# Designing an antibody Fv against the POTRA domain of TP_0326

The target was the POTRA domain of putative outer membrane protein assembly factor TP_0326 from Treponema pallidum.

Target sequence: KPISAISFEGLEYIARGQLDTIFSQYKGQKWTYELYLEILQKVYDLEYFSEVSPKAVPTDPEYQYVMLQFTVKER

Starting Fv, with heavy (HC) and light (LC) chains each numbered sequentially: VH: EVQLQESGAELVRPGTSVKMSCKAAGYTFKRLLYGWVKQRPGHGLEWIGDILNGNIYKNYNEKFKGKATLTADTSSSTAYMQLSSLTSEDSALYYCARLEVEGGKLRRYWGQGTLVTVSA VL: DIVMTQSPASLSASVGETVTITCRASENIDDDLTWYQQKQGKSPQLLVYNADNLAEGVPSRFSGSGSGTQFSLKINSLQPEDFGSYYCQHLSMNIFTFGTGTKLEIK

Computed backbone of the complex, before any changes:
């Protein structure tokens, strides 16, 4: 299944657009564990967050796409 | 080049707790993802959970919530798993594994296993 | 929860034979299926990732196939070092869902 979006919940001071710029490259790519772990590692490497909780969410009634949602706490 | 060193075998009594360790040797430990796996004789492999270095990310198999507690110490590059309220069902070989992606390729590094024996 | 079921649970074969081990997922997992080999007293060793990609250093006599809910590991021309246990695993969101296992024994 391709990734439809990477979203962040819990942002306070970090601009959504800044994160969109960083993670837009993954939109449309096939969901794999390797890709998921790569994205998680990139989120970690930003050092913006004290907590990160990923969740895969279907975005369409036919389950053809996956949204990767990170619930975060800023540091 | 990364080596995983698990703590030694444990012989413990029912109702107690045990804490085992998994240390990554090598260079930087900034983004170490540690997974834990249980293996009992005559049974397969069971995933317990995983933890990202720095304690900012933990994910548990629902079956092991309340039984296992994962922590990590970034300064010593050591992940820990504590098992509580031990019963004979907890007697098993426990593996730690380190997961990482580099160049789009997943690498897996396994420890040698920590044998836990719960004896009445 | 996704359940991974392997068959057969055990298999006896002779050196030089070709064997096939199967893994069934309770729901569609696309090609997110990994195969491990575990020899007695050793940690699991990666054989195949993403259903049909051989891990580095794995002999070409091993091959993986399948997608969706049905997967196979084929071992051509068995060698003495191939005997042991084989596990399939589904990898999603750092979840290690393992199959029930297949023990491959020398006949």
């Amino acid at each position: 299944k391709p990734i439809s979006a990477i979203s962040f919940e819990g942002l306070e001071y970090i601009a959504r657009g800044q994160l969109d710029t960083i993670f837009s490259q993954y939109k449309g790519q096939k969901w794999t564990y390797e890709l998921y772990l790569e994205i998680l590692q990139k989120v970690y490497d930003l050092e913006y967050f004290s907590e990160v909780s990923p969740k895969a969410v279907p975005t369409d009634p036919e389950y053809q796409y996956v949204m990767l949602q990170f619930t975060v706490k800023e540091r | 080049e990364v080596q995983l060193q698990e703590s030694g075998a444990e012989l413990v009594r029912p109702g107690t707790s045990v804490k085992m360790s998994c240390k990554a040797a090598g260079y930087t430990f900034k983004r170490l993802l540690y997974g834990w796996v249980k293996q009992r004789p005559g049974h397969g492999l069971e995933w317990i959970g995983d933890i990202l270095n720095g304690n900012i990310y933990k994910n548990y198999n629902e079956k092991f919530k309340g039984k296992a507690t994962l922590t990590a110490d970034t300064s010593s590059s050591t992940a820990y798993m504590q098992l509580s309220s031990l019963t004979s069902e907890d007697s098993a070989l426990y593996y730690c594994a380190r997961l990482e992606v580099e160049g789009g390729k997943l690498r897996r590094y396994w420890g040698q296993g920590t044998l836990v024996t719960v004896s009445a | 929860d996704i359940v991974m079921t392997q068959s057969p649970a055990s298999l006896s074969a002779s050196v030089g034979e070709t064997v096939t081990i199967t893994c069934r997922a309770s729901e569609n997992i696309d090609d997110d299926l990994t195969w491990y080999q575990q020899k007695q007293g050793k940690s699991p060793q990666l054989l195949v990732y993403n259903a049909d990609n051989l891990a580095e250093g794995v002999p070409s006599r091993f091959s993986g196939s399948g997608s969706g809910t049905q997967f196979s590991l084929k071992i051509n021309s068995l060698q003495p070092e191939d005997f042991g246990s084989y596990y399939c695993q589904h990898l999603s969101m750092n979840i290690f869902t393992f199959g029930t296992g297949t023990k491959l024994e020398i006949k």

All structures here were computed, and every binding outcome was judged from those models rather than measured.

## The HC loops along the target helix

The first candidate, with valine in place of HC Arg31, serine in place of HC Ile56 and valine in place of LC Asp32, was predicted to impair binding. In the starting design, HC Arg31 in CDR1 formed a salt bridge with target Asp45, while HC Ile56 in CDR2 lay against target Tyr44 and Ser50. Losing that charge and nonpolar bulk may have mattered, but the candidate could not be placed reliably on the target.

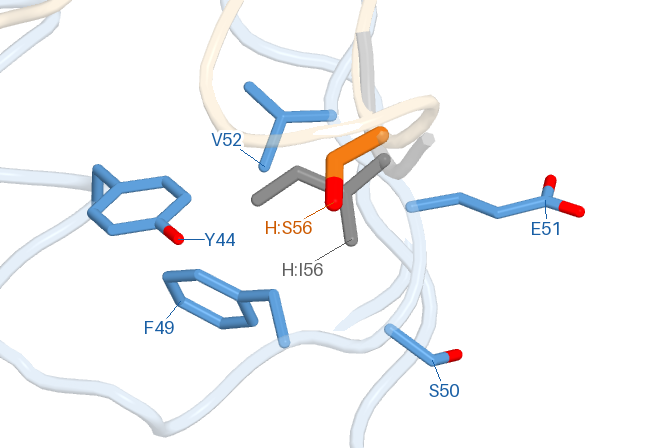
Serine in place of HC Ile56, overlaid on the earlier pose near target Tyr44, Ser50 and Val52, with the old side chain gray, the new one orange and the target blue. Only one of the repeated predictions is pictured each time, with dashes for its possible hydrogen bonds; the description keeps to bonds found in a majority of the models.

Histidine in place of HC Arg31, proline in place of HC Ile56 and phenylalanine in place of HC Leu106 were together predicted to impair binding. HC Ile56 had made a backbone-to-backbone hydrogen bond with Val52 in a target strand. Proline lacks an amide hydrogen and restricts the backbone, so it could have disturbed that pairing, although the new geometry was uncertain.

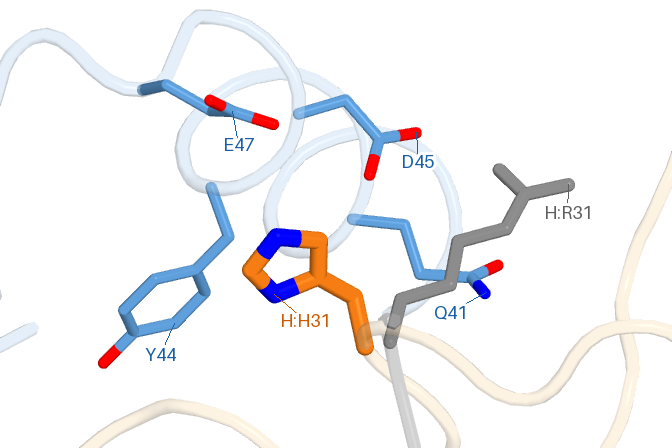
Histidine in place of HC Arg31, near target Gln41, Tyr44 and Asp45.

The next candidate combined proline in place of HC Ile56, methionine in place of HC Leu106 and valine in place of LC Ser92, and was predicted to impair binding severely. LC Ser92 in CDR3 had only grazed target Trp31 and Tyr33. Proline was again a suspect, but no dependable model explained the larger loss.

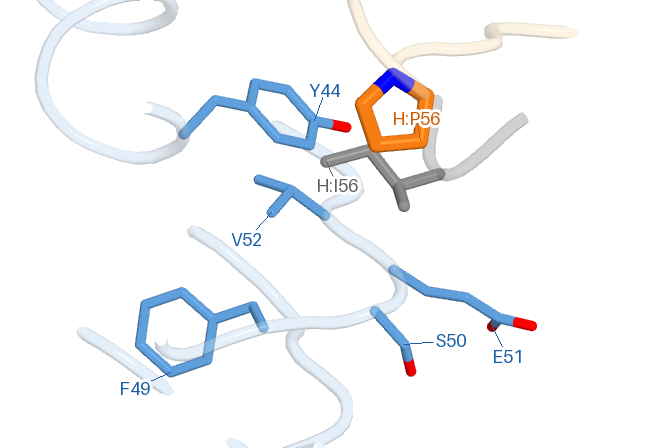
Proline in place of HC Ile56, beside target Tyr44, Ser50 and Val52.

With glutamine in place of HC Leu52, phenylalanine in place of HC Leu106 and asparagine in place of LC Asp31, the prediction was impaired binding. HC Leu52 had rested on target Tyr44, HC Leu106 had covered target Tyr33 and Glu34, and LC Asp31 had formed a salt bridge with target Lys30. The amides would sacrifice nonpolar surface and a charge, a plausible cost that the uncertain model could not confirm. The starting design remained the running best.

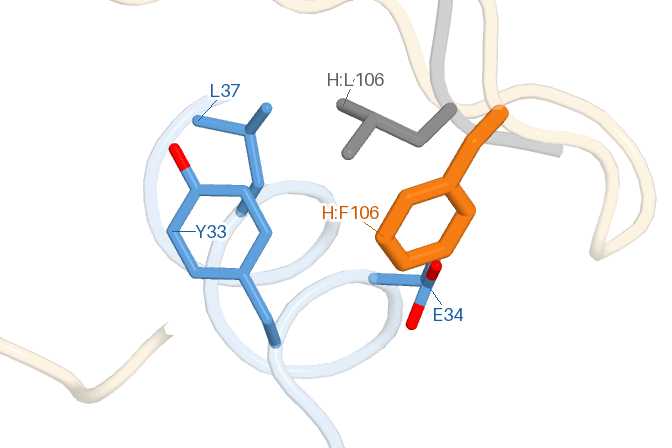
Phenylalanine in place of HC Leu106, overlaid on the earlier pose near target Tyr33, Glu34 and Leu37.

Proline in place of HC Asn53, phenylalanine in place of HC Leu99 and alanine in place of HC Val101 were together predicted to improve binding. In CDR2, the proline packed against target Tyr44, where asparagine had made a backbone hydrogen bond. In CDR3, phenylalanine only brushed target Tyr33, against which leucine had packed. Alanine kept contact with target Glu34 and Leu37 but lost a backbone hydrogen bond to target Gln41, while HC Gly103 gained one to target Glu38.

The smaller alanine may have let the loop settle differently on the helix, though no substitution was tested alone. All three were carried into the new running best.

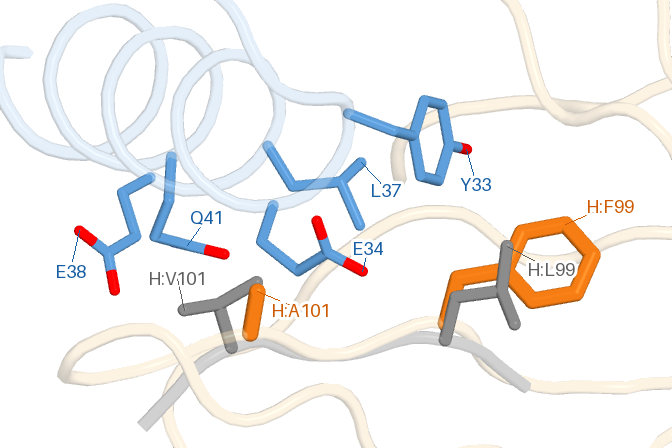
Alanine in place of HC Val101 and phenylalanine in place of HC Leu99, near target Tyr33, Glu34 and Leu37.

A candidate with threonine in place of HC Arg31 and phenylalanine in place of both HC Leu32 and HC Leu106 was predicted to impair binding. Threonine touched target Asp45 but lacked arginine's backbone hydrogen bond to target Gln41, and the rings added packing on the helix. However, HC Gly103 lost its bond to target Glu38, and LC Asp32 came near the similarly charged target Glu34. The added bulk may have shifted the loops unfavorably.

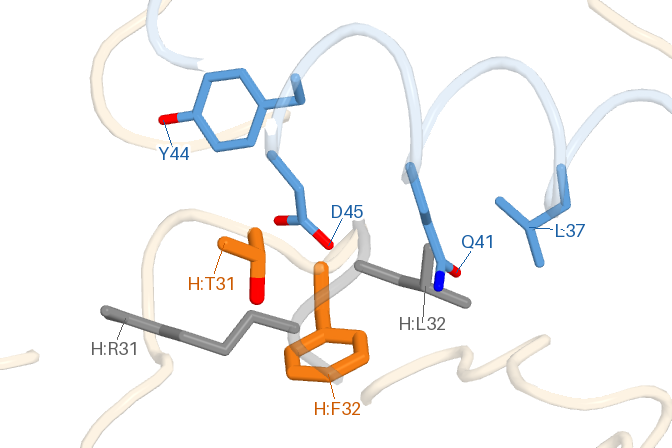
Threonine in place of HC Arg31 and phenylalanine in place of HC Leu32, near target Gln41, Tyr44 and Asp45.

## HC CDR2 between helix and strand

Serine in place of HC Pro53, threonine in place of HC Lys58 and isoleucine in place of LC Leu91 were predicted to impair binding. Serine exchanged proline's packing on target Tyr44 for a backbone hydrogen bond, and HC Leu33 lost contact with target Leu37. HC position 58 had no stable target contact either way, and LC position 91 still met target Tyr33. The loss of proline's rigidity was one possible cause.

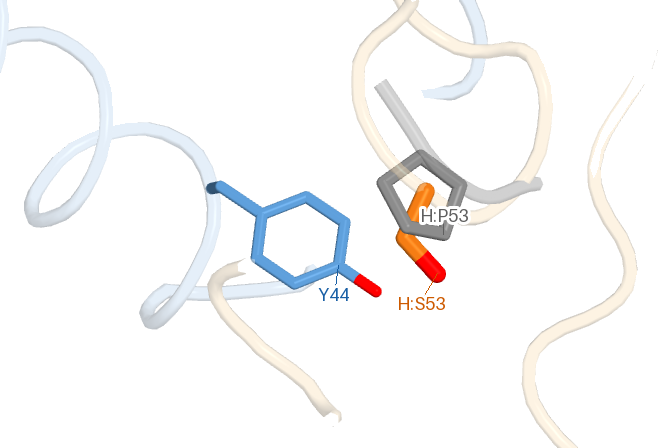
Serine in place of HC Pro53, beside target Tyr44.

Tryptophan in place of HC Leu52, on its own, was predicted to impair binding greatly. Leucine had fitted against target Leu40 and Tyr44, whereas tryptophan met target Leu40 and Gln41. HC Leu33 also came away from target Leu37, suggesting that the indole was too large for this space.

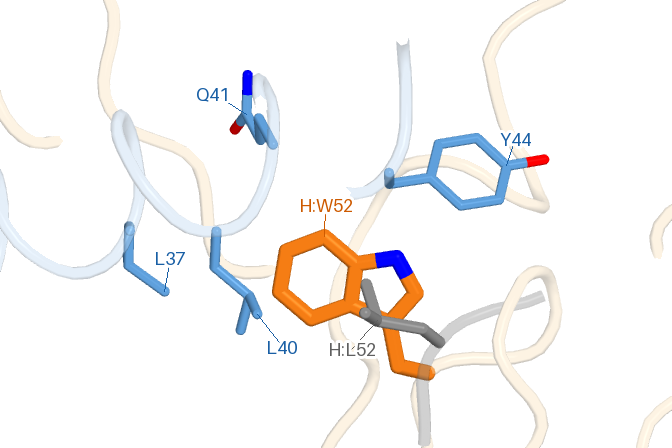
Tryptophan in place of HC Leu52, near target Leu40, Gln41 and Tyr44.

Combining valine in place of HC Ile56, isoleucine in place of LC Leu91 and glutamate in place of LC Met93 was predicted to impair binding. Valine preserved the backbone pairing with target Val52, and isoleucine stayed on target Tyr33. LC Met93 in CDR3 had nestled among target Trp31, Tyr36, Pro54, Lys55, Ala56 and Leu68. Of these, glutamate kept only Tyr36 and Ala56, adding a hydrogen bond to the latter's backbone. A charge probably suited this largely nonpolar pocket poorly.

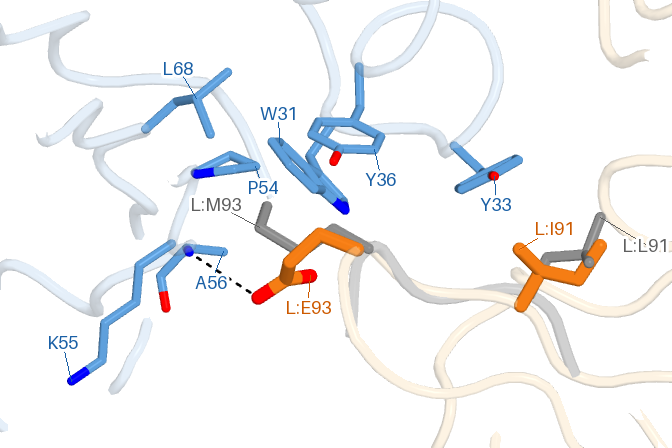
Glutamate in place of LC Met93 and isoleucine in place of LC Leu91, near target Trp31, Tyr33, Tyr36 and Ala56.

A candidate with valine in place of HC Ile56 and leucine in place of both HC Glu100 and HC Gly104 was predicted to improve binding. Valine retained isoleucine's contacts and added packing against target Glu51 and Val52. HC Leu104 traded glycine's backbone hydrogen bond to target Glu38 for packing against target Leu35 and Glu38. HC Gly103 also lost its bond to that glutamate, while HC Ala101 gained one to target Gln41.

HC Leu100 only skimmed the target, although removing a negative charge near an acidic helix may have helped. The contributions could not be separated, and all three substitutions entered the running best.

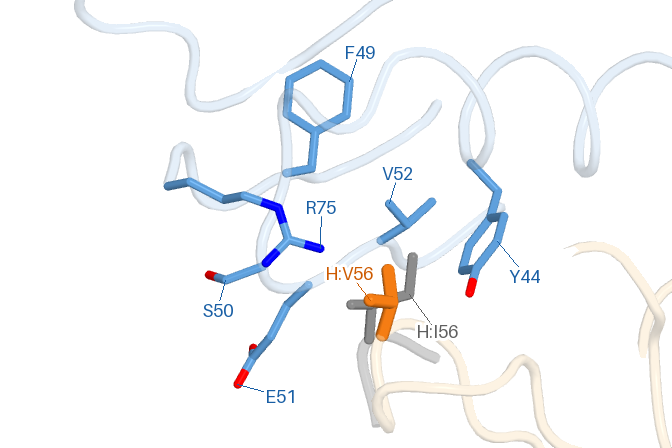
Valine in place of HC Ile56, beside target Tyr44, Ser50, Glu51 and Val52.

Tryptophan in place of HC Tyr57, threonine in place of HC Leu104 and aspartate in place of LC Asn94 were predicted to impair binding sharply. Tyrosine had spanned target Leu40 in the helix and Pro54 in the strand, but tryptophan lay only along the strand. Neither threonine nor aspartate held a lasting contact, and HC Val56 lost its backbone pairing with target Val52. A new salt bridge from HC Arg108 to target Glu34 apparently could not compensate.

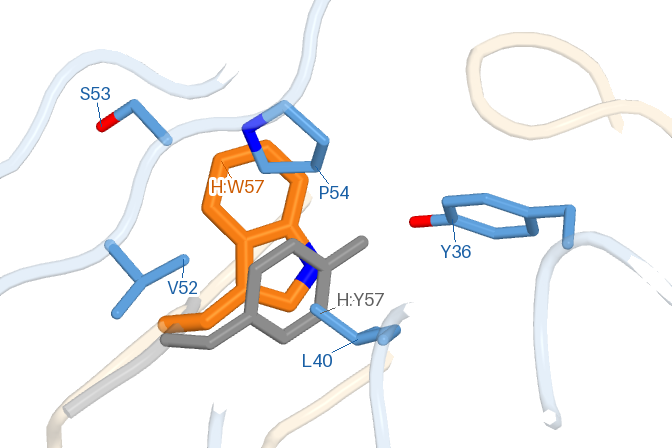
Tryptophan in place of HC Tyr57, near target Leu40, Ser53 and Pro54.

For leucine in place of HC Asn55, phenylalanine in place of HC Val56 and asparagine in place of HC Ala101, the prediction was greatly impaired binding. HC Asn55 had been peripheral, but HC Val56 and HC Ala101 had sat close enough to the strand and helix, respectively, to make backbone hydrogen bonds. Larger side chains might have crowded those sites, though no reliable structure showed this.

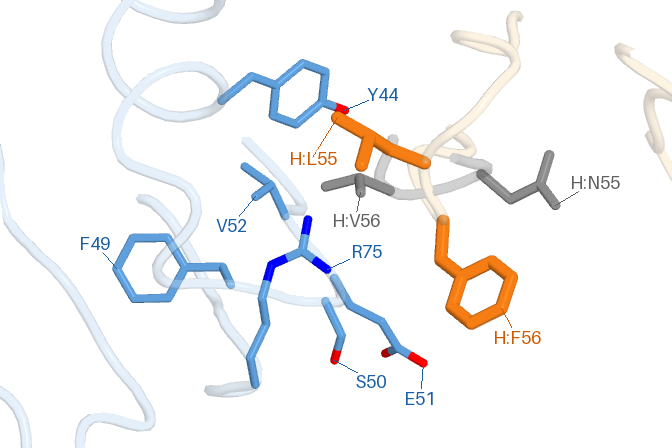
Phenylalanine in place of HC Val56 and leucine in place of HC Asn55, near target Tyr44, Ser50 and Val52.

## The LC loops and HC CDR3

Serine in place of HC Arg31, glutamine in place of HC Pro53 and proline in place of LC Met93 were predicted to impair binding severely. Serine gave up the salt bridge with target Asp45, and glutamine scarcely reached target Tyr44, which HC Pro53 had both packed against and hydrogen-bonded. LC Pro93 kept much of the pocket but lost target Lys55. Other HC contacts along the helix also disappeared, so the cost was probably shared.

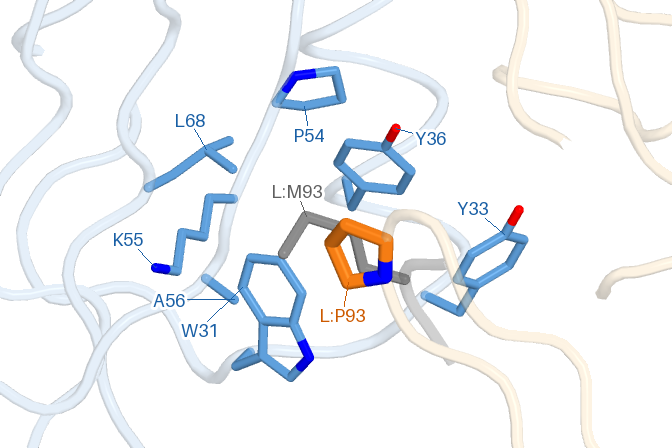
Proline in place of LC Met93, among target Trp31, Tyr36, Pro54 and Ala56.

Glutamate in place of LC Met93, this time alone, was predicted to impair binding greatly. It kept target Tyr36 and Ala56 but lost target Trp31, Pro54 and Lys55, and HC Leu104 also left the helix. This isolated the substitution as harmful, most likely because a flexible, nonpolar methionine filled the pocket better than a carboxylate that prefers water.

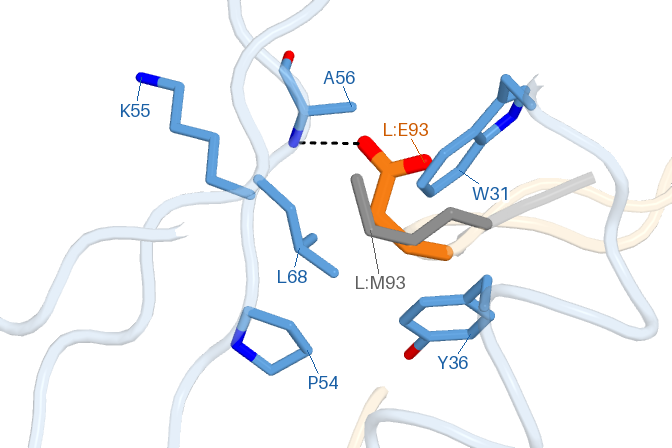
Glutamate in place of LC Met93, among target Trp31, Tyr36, Pro54 and Ala56.

Another candidate carried tryptophan in place of HC Tyr57, threonine in place of LC Asp31 and tyrosine in place of LC Asn50, and was predicted to impair binding sharply. It removed the tyrosine spanning target Leu40 and Pro54, along with the CDR1 charge paired with target Lys30. LC Asn50 in CDR2 had only brushed target Glu34. The new arrangement was too uncertain to reveal which change mattered most.

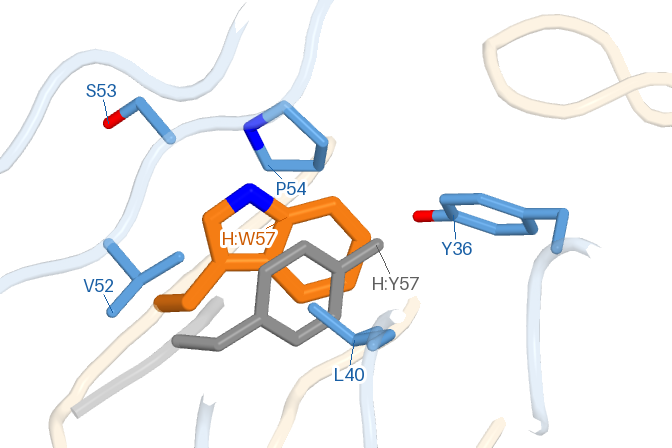
Tryptophan in place of HC Tyr57, near target Tyr36, Leu40 and Pro54.

Asparagine in place of HC Gly103, on its own, was predicted to improve binding. Glycine had been only loosely in contact with target Glu38. Now both HC Asn103 and HC Leu104 made backbone hydrogen bonds to that residue, although the leucine no longer packed against it. Asparagine may have helped by favoring a loop shape that presented the backbone to the glutamate. This candidate became the running best.

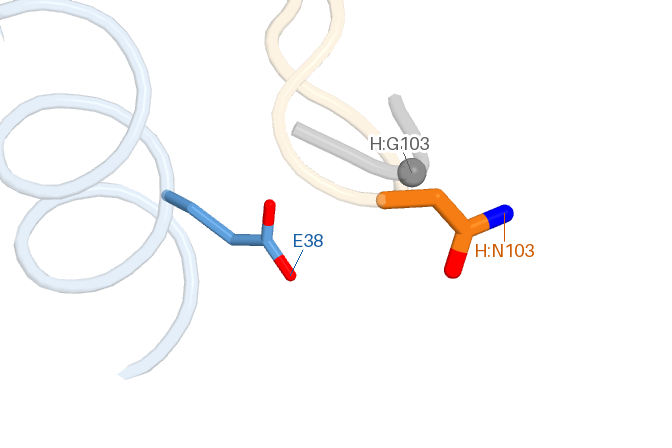
Asparagine in place of HC Gly103, beside target Glu38.

Valine in place of LC Ile29, on its own, was predicted to impair binding. Neither side chain at this CDR1 position consistently touched the target, and HC Arg31 even gained packing against target Gln41. The contacts did not explain the outcome.

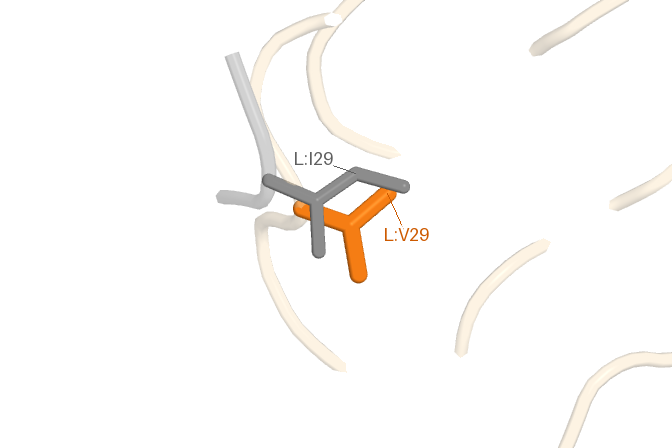
Valine in place of LC Ile29, with no target residue near enough to be drawn.

## The whole interface

The best design overall was the candidate that introduced HC Asn103. It also carried HC Pro53, Val56, Phe99, Leu100, Ala101 and Leu104, with the LC unchanged. Together these substitutions were predicted to improve binding greatly over the start, and the interface was modelled with confidence.

Final sequence: VH: EVQLQESGAELVRPGTSVKMSCKAAGYTFKRLLYGWVKQRPGHGLEWIGDILPGNVYKNYNEKFKGKATLTADTSSSTAYMQLSSLTSEDSALYYCARFLAENLKLRRYWGQGTLVTVSA VL: DIVMTQSPASLSASVGETVTITCRASENIDDDLTWYQQKQGKSPQLLVYNADNLAEGVPSRFSGSGSGTQFSLKINSLQPEDFGSYYCQHLSMNIFTFGTGTKLEIK

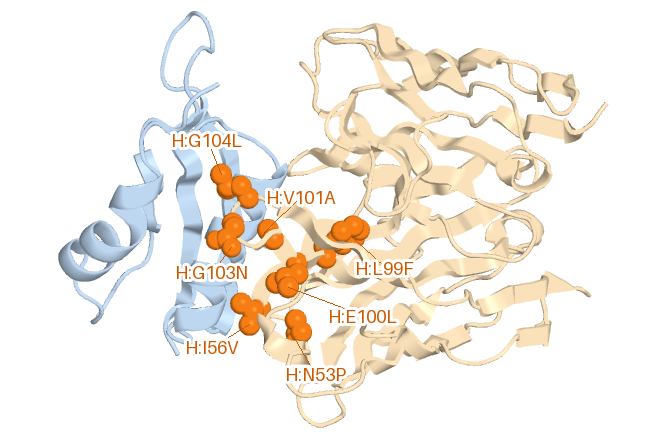
The final complex, with the target pale blue, the binder pale orange and the side chains that differ from the start as orange spheres.

Along the target helix, the predictions favored a small side chain at HC 101, backbone hydrogen bonds from HC Asn103 and Leu104 to target Glu38, and leucines at HC 106 and LC 91 against target Tyr33. Around target Tyr44 and the neighboring strand, they favored leucine at HC 52, proline at HC 53, a compact branched residue at HC 56 that preserved backbone pairing, and tyrosine at HC 57. The preferred design also kept LC Met93 in its nonpolar pocket, and salt bridges from HC Arg31 to target Asp45 and from LC Asp31 to target Lys30.

The clearest things to avoid, each tested alone, were tryptophan at HC 52, glutamate at LC 93 and valine at LC 29. Proline or phenylalanine at HC 56, tryptophan at HC 57, phenylalanine at HC 106 and removal of either bridging charge appeared only in combinations predicted to impair binding, so the case against each was less certain.